# Mutating an antibody against a putative repressor-like protein

The surface this antibody covered had two parts: one face of a helix near the target's N-terminus, and a stretch farther along the chain where acidic and hydrophobic residues mingle. The target was a putative repressor-like protein, possibly just one domain of it.

Target sequence: MSIISERIQEALYAKDMKQSDLVEKTGISKSSISTYISGAFEPKQKNLYKIAKALNVDPSWLIGNDVPMDMEGNGLFSNYELASFAVKIRNDLEAQQLLKIYYNELTKENRKLLIEIAKGLSGN

Starting antibody Fv: VH: QVHLEESGGGLVKPGGSLRLSCVASGFDFSRWPMSWIRQAPGKGLEWLSYINYNGDITSNADSMKGRFTISRDNARSSLYLQVHSLRVEDTAVYYCARIESLTSPAKDYVDHWGQGTLVTVSS VL: QSALTQPPSASGTPGQRVTISCSGSSSNIGAGFVHWYQQLPGTAPKLLIYSDRFRSSGVPDRFSGSRSGTSASLAISGLRSEDEADYYCAAGEKGKNNLVFGTGTKVTVL

Predicted complex (target, then binder):
Amino acid sequence: MSIISERIQEALYAKDMKQSDLVEKTGISKSSISTYISGAFEPKQKNLYKIAKALNVDPSWLIGNDVPMDMEGNGLFSNYELASFAVKIRNDLEAQQLLKIYYNELTKENRKLLIEIAKGLSGN
Amino acid sequence: QVHLEESGGGLVKPGGSLRLSCVASGFDFSRWPMSWIRQAPGKGLEWLSYINYNGDITSNADSMKGRFTISRDNARSSLYLQVHSLRVEDTAVYYCARIESLTSPAKDYVDHWGQGTLVTVSS
Amino acid sequence: QSALTQPPSASGTPGQRVTISCSGSSSNIGAGFVHWYQQLPGTAPKLLIYSDRFRSSGVPDRFSGSRSGTSASLAISGLRSEDEADYYCAAGEKGKNNLVFGTGTKVTVL
Repeated sequence: MSIISERIQEALYAKDMKQSDLVEKTGISKSSISTYISGAFEPKQKNLYKIAKALNVDPSWLIGNDVPMDMEGNGLFSNYELASFAVKIRNDLEAQQLLKIYYNELTKENRKLLIEIAKGLSGN
Repeated sequence: QVHLEESGGGLVKPGGSLRLSCVASGFDFSRWPMSWIRQAPGKGLEWLSYINYNGDITSNADSMKGRFTISRDNARSSLYLQVHSLRVEDTAVYYCARIESLTSPAKDYVDHWGQGTLVTVSS
Repeated sequence: QSALTQPPSASGTPGQRVTISCSGSSSNIGAGFVHWYQQLPGTAPKLLIYSDRFRSSGVPDRFSGSRSGTSASLAISGLRSEDEADYYCAAGEKGKNNLVFGTGTKVTVL
């Protein structure tokens, strides 16, 4: 059993997904998905990325590297931590206002400046 | 190779304090939640404390609340446990533990352990 | 805090199958996954089985795990002398960032 096939199975189990859900989300044929899960064939890079996206896992994790499984948000928070912050944000009008300004009103340059200001206020 | 090395244990009198340290190597420490777990001689494993990857979220076992403080320094790849008001029943091997965090806390597990540091509390 | 319940001991002769039960509640095993740790004498614990049934790297396939409802089981088939160790199940609790460990089972190879 290849490391990729094992990690596909782990992710399906952890995410409470069936093989058919993976077929639907990736658009990859049922027969190909079946061979990737059994380990008969390994997905090439294009299909690997589709599978990682459908499972919402880090592609680097999927190929066997020692990184956390979930990389949603790409480096700052796990999915668990993001869900925890989402609960806090739901009840925090000032945080909601900040997010609206950030996404709806600031340029990319000014988003970077805002981050620098916030770092300065935090003591570095 | 994931490696976790605890230190700071030793002999201390009841009421004393210790600071336990754990130095991590072989992985990007700043991306992983961590815990402290202890084992009294001849006894089972007891979870003590949890800290998320950047230190924003911590939690402690109810029995240890107020006496144990977990912290981390990501620049030094180090995890700490400050232990106050030590009692004889705190005598144990203290383990540093790396946590694989999944979609729900009820699914989390320890994927790597250190070798432990012995704390002995005796008058 | 409650522990998960395990038998205190289990034994078998080389080649036999040994099973270890782990019993919890709807707030721990019933809400998440069960994990298993092996502790050889004088050493730190190590991950054996995670997420109910997946073997950690280097763990032979004679170790297997399962979970049903609020209970879980670890099976060791083809028992060998090097399997003599303490075994702990573990689970997280719903809504907390903790781990609840089982009471531990000493496996003896006769």

Antibody residues carry H: or L: for the heavy or light chain and are numbered sequentially along each. Target residues have no prefix. At the start, the light chain covered the helix at Q9, E10, Y13 and A14, while the heavy chain mainly met D58 and the loop from D66 to M69.

All structures and outcomes here were computed, and none was confirmed by experiment. Each variant was built from the reference, the best design up to that point, and compared with it.

## 1. Position L:54

The first mutation was F to G at position L:54, in CDR-L2, where the ring lay against Q9, E10 and Y13. Predicted affinity decreased, and the starting design remained the reference. Glycine made no lasting contact and the antibody moved on the target, suggesting that the ring helped seat it on the helix.

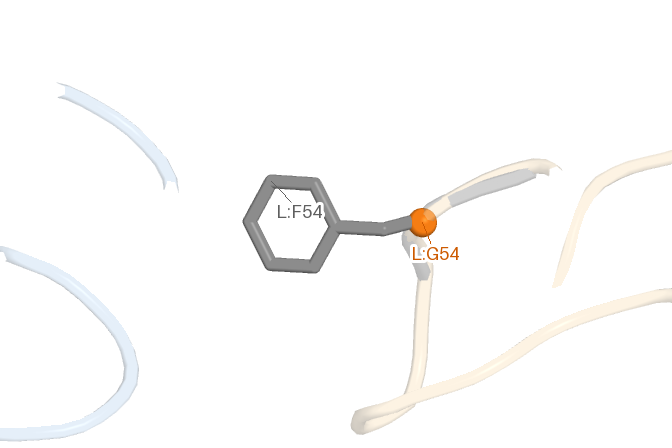
F to G at L:54, with the old binder laid onto the new pose; close-ups show old side chains in gray, new ones in orange and any target residues in blue. Each close-up shows one of several predicted models, with close polar atoms joined by dashes; the description keeps to bonds found in a majority of the models.

## 2. Position H:53

Next came Y to L at position H:53, a CDR-H2 site with no consistent target contact. Predicted affinity was essentially unchanged, so the reference stood. Leucine reached N74 in an altered pose, but a nonpolar group against this polar residue apparently offered little.

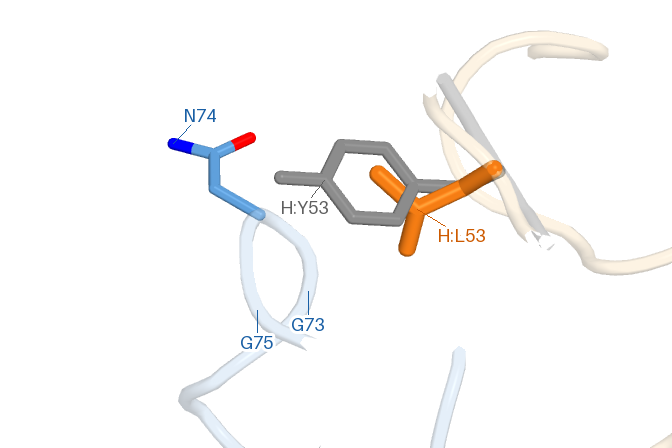
Y to L at H:53 near G73, N74 and G75, with the old binder laid onto the new pose.

## 3. Position H:31

In CDR-H1, R to N at position H:31 replaced a side chain that formed a salt bridge with D58 and rested on V67 and P68. This was predicted to destabilize the complex and was dropped. Asparagine kept only P68, the binding geometry changed, and H:W32 lost touch with D66. Arginine's charge and reach probably both mattered.

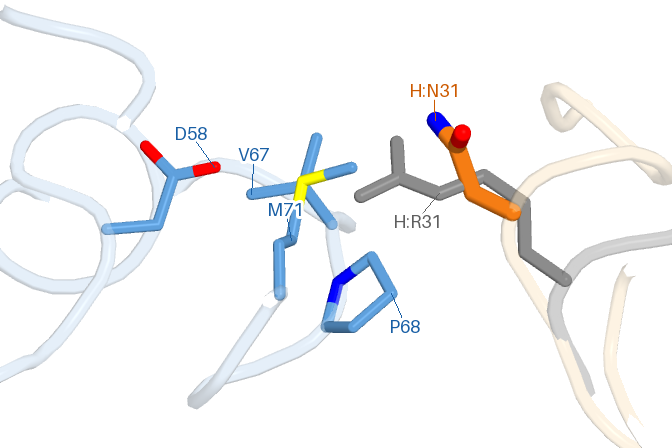
R to N at H:31, with D58, V67, P68 and M71.

## 4. Positions H:33, H:104 and H:109

This variant combined P to D at position H:33, S to K at H:104 and Y to R at H:109. None of the old residues engaged the target reliably. By the model, it was about as likely to bind as the reference, and it was set aside.

Of the new residues, only H:R109 found a partner, forming a salt bridge with E10. As the antibody repositioned, H:R31 reached N74, and H:T103 traded its K15 contact for a backbone hydrogen bond to D70. Gains and costs may have cancelled.

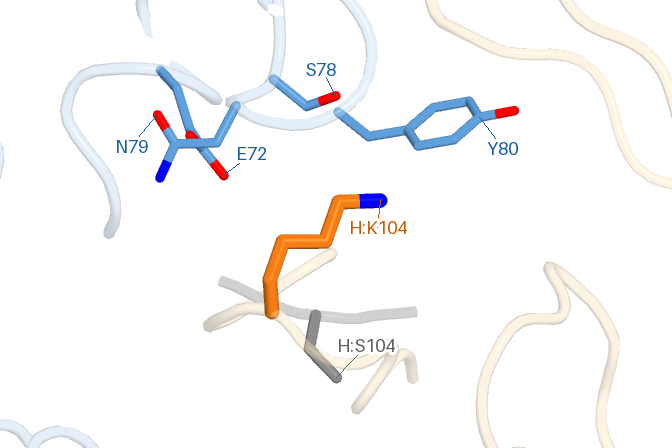
S to K at H:104, with E72, S78, N79 and Y80.

## 5. Position H:100

The mutation E to H at position H:100 altered a CDR-H3 residue that grazed P68 and M69. Predicted affinity increased, making this the new reference. Histidine only brushed W61 and M69, so the contacts explain little. Removing a negative charge near a loop carrying D66 and D70 plausibly helped.

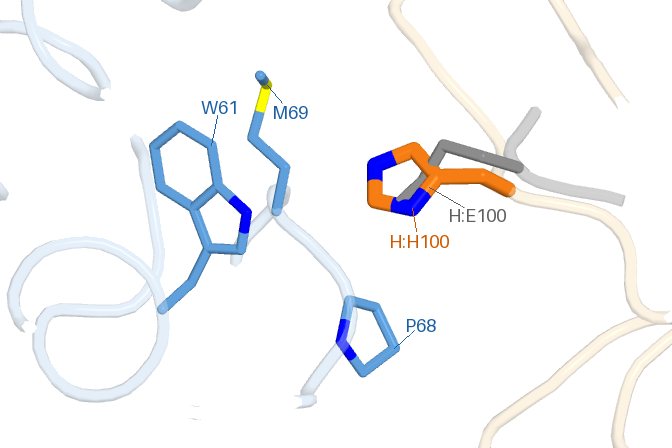
E to H at H:100, with W61, P68 and M69.

## 6. Position H:101

Next door, S to I at position H:101 enlarged a residue that had no regular partner. Modelled affinity held level, and the mutation was not kept. Isoleucine skimmed M69 and E72, and H:T103 gained a hydrogen bond to the A14 backbone, evidently without net benefit.

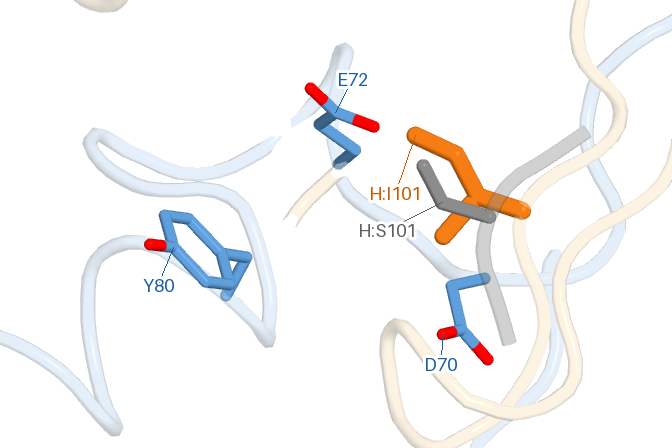
S to I at H:101, with D70, E72 and Y80.

## 7. Position L:33

In CDR-L1, F to P at position L:33 replaced a ring lying against Y13 and A14. The variant was less likely to bind, by the model, and was discarded. Proline held neither contact, and the antibody settled differently, with H:Y53 meeting E72. Lost aromatic packing was the likely cost, though proline may also have strained the loop.

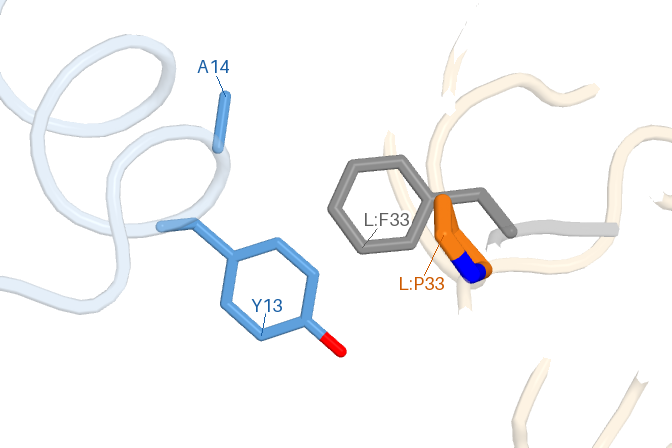
F to P at L:33, with Y13 and A14.

## 8. Position H:53

The tyrosine with no stable target contact changed again, this time Y to K at position H:53. The mutation was predicted to stabilize the complex and joined H:H100 in the reference. Lysine made only glancing contacts with E72, G73, G75 and L76. Since leucine had made no difference here, positive charge near E72 is a reasonable explanation, even without a salt bridge.

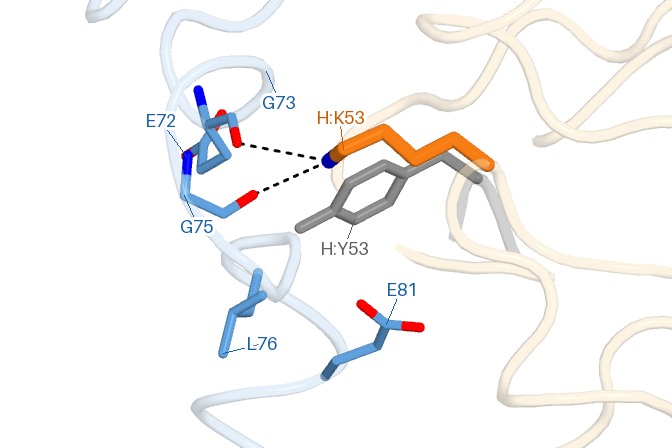
Y to K at H:53, with E72, G73, G75, L76 and E81.

## 9. Positions H:27, H:57 and H:102

Three mutations came together: F to T at position H:27, I to L at H:57 and L to E at H:102. The old residues had, respectively, grazed D66, leaned on E81 and packed against M69. Predicted affinity decreased, and none was retained.

H:T27 hydrogen-bonded to D66, which H:W32 also met, and H:L57 spread across E81, S84, F85 and K88. However, H:E102 only skimmed A14, M69 and D70, and H:K107 lost its bond to the A14 backbone. Swapping hydrophobic packing for a carboxylate near D70 may have outweighed the gains, but that mutation was not tested alone.

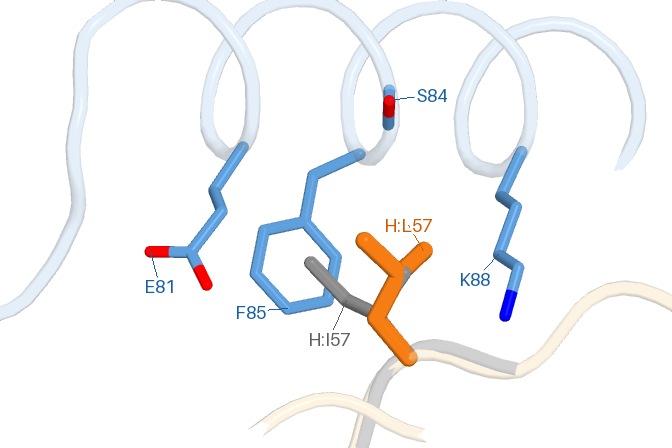
I to L at H:57 near E81, S84, F85 and K88, with the old binder laid onto the new pose.

## 10. Positions H:31, H:100 and H:107

Here R to W at position H:31 accompanied H to I at H:100 and K to Y at H:107. The arginine had engaged D58 and P68, the histidine had brushed W61, V67 and M69, and the lysine had hydrogen-bonded to the A14 backbone. Predicted affinity decreased sharply, leaving the reference in place.

Tryptophan covered V67 and P68, and H:W32 met D66, but the D58 salt bridge was gone. The other two new residues engaged nothing consistently. Losing two positive charges against an acidic surface probably contributed.

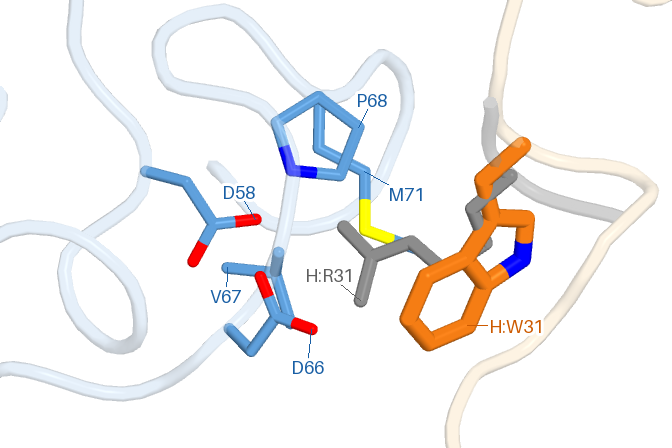
R to W at H:31, with D58, D66, V67, P68 and M71.

## 11. Positions H:31, H:103 and L:50

This variant carried R to E at position H:31, T to S at H:103 and Y to D at framework position L:50. H:R31 had held D58 and P68, H:T103 had bonded to the A14 backbone, and L:Y50 had rested on E10 and hydrogen-bonded to it. By the model, the variant was far less likely to bind, and it was dropped.

No reliable binding geometry emerged, so new contacts could not be read. Carboxylates placed opposite D58 and E10 would be expected to repel them, though the individual effects are unknown.

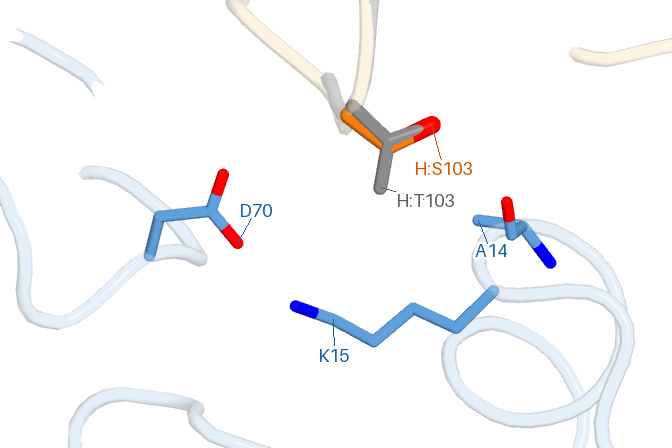
T to S at H:103 near A14, K15 and D70, with the variant laid onto the earlier design's pose.

## 12. Positions H:100, H:105 and L:33

The mutations were H to Y at position H:100, P to K at H:105 and F to H at L:33. Beforehand, the histidine lightly touched W61, V67 and M69, the proline sat against Y80, and the phenylalanine covered Y13 and A14. Together they were predicted to destabilize the complex and were not adopted.

In a changed pose, H:Y100 hydrogen-bonded to W61 and pressed against M69, while H:K107 paired with D16. But H:K105 lost Y80, and L:H33 kept only Y13. The new polar contacts may not have repaid the lost packing.

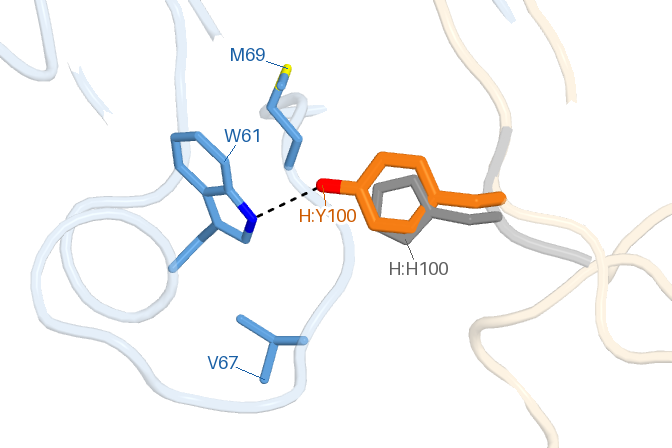
H to Y at H:100, with W61, V67 and M69.

## 13. Positions H:103, H:104 and H:109

CDR-H3 received T to K at position H:103, S to K at H:104 and Y to R at H:109. The threonine had bonded to the A14 backbone, the serine had grazed Y80, and the tyrosine had no persistent contact. Predicted affinity increased, and all three entered the reference.

H:K103 made a salt bridge with E72 and a backbone hydrogen bond to D70. H:H100 now rested on P68 and bonded to the M69 backbone. H:K104 and H:R109 had no fixed partners but may have added general electrostatic attraction. The contacts point toward H:K103, although no variant isolated it.

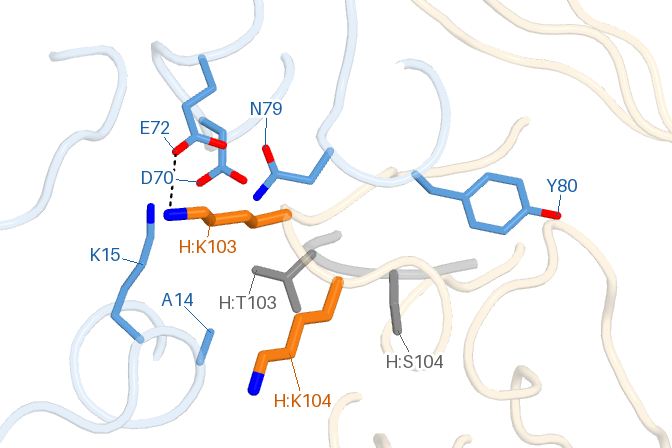
T to K at H:103 and S to K at H:104, with A14, K15, D70, E72, N79 and Y80.

## 14. Position L:54

The mutation F to V at position L:54 replaced the ring spanning Q9, E10 and Y13. Computed affinity decreased, so phenylalanine stayed. Valine reached only E10, and L:R53 lost a hydrogen bond to Y13. Like glycine, it was probably too small to cover this face of the helix.

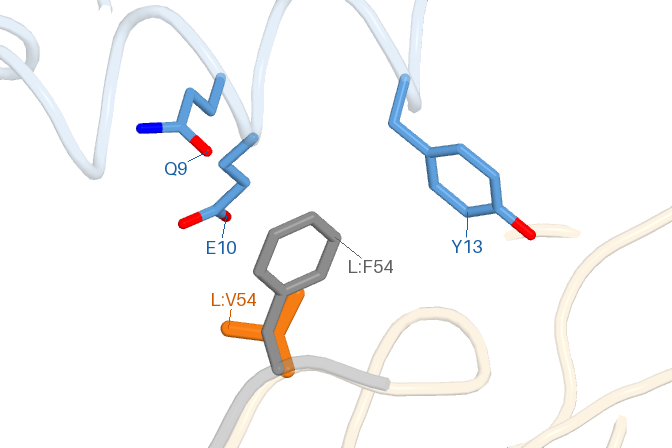
F to V at L:54, with Q9, E10 and Y13.

## What this target wants from a binder

The best design was variant 13, carrying H:K53, H:H100, H:K103, H:K104 and H:R109. Its predicted affinity was far higher than the starting design's, and its interface was modelled with confidence.

Final sequence: VH: QVHLEESGGGLVKPGGSLRLSCVASGFDFSRWPMSWIRQAPGKGLEWLSYINKNGDITSNADSMKGRFTISRDNARSSLYLQVHSLRVEDTAVYYCARIHSLKKPAKDRVDHWGQGTLVTVSS VL: QSALTQPPSASGTPGQRVTISCSGSSSNIGAGFVHWYQQLPGTAPKLLIYSDRFRSSGVPDRFSGSRSGTSASLAISGLRSEDEADYYCAAGEKGKNNLVFGTGTKVTVL

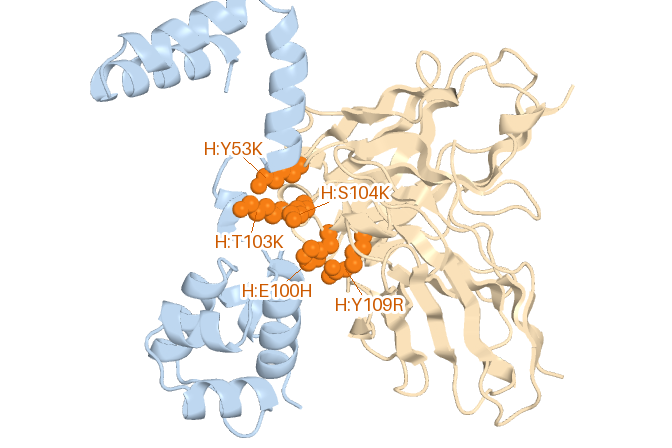
The final complex, with the target in pale blue, the binder in pale orange and the mutated side chains as orange spheres.

On the helix, the predictions favored large aromatic side chains: L:F54 over Q9, E10 and Y13, and L:F33 over Y13 and A14. Hydrogen bonds from L:Y50 to E10, and from L:D52 and L:R53 to Y13, completed that patch.

Elsewhere they favored long, positive side chains facing acids: H:R31 with D58, H:R98 with D66, H:K103 with E72 and H:K107 with D16, plus H:K53 near E72. Between these, H:W32, H:H100 and H:L102 supplied rings and hydrophobic bulk against V67, P68 and M69.

The predictions argued against shrinking the light-chain rings, giving up the D58 salt bridge, or adding acidic residues opposite this already acidic surface. Extra contacts alone did not guarantee higher predicted affinity, especially when established ones were lost.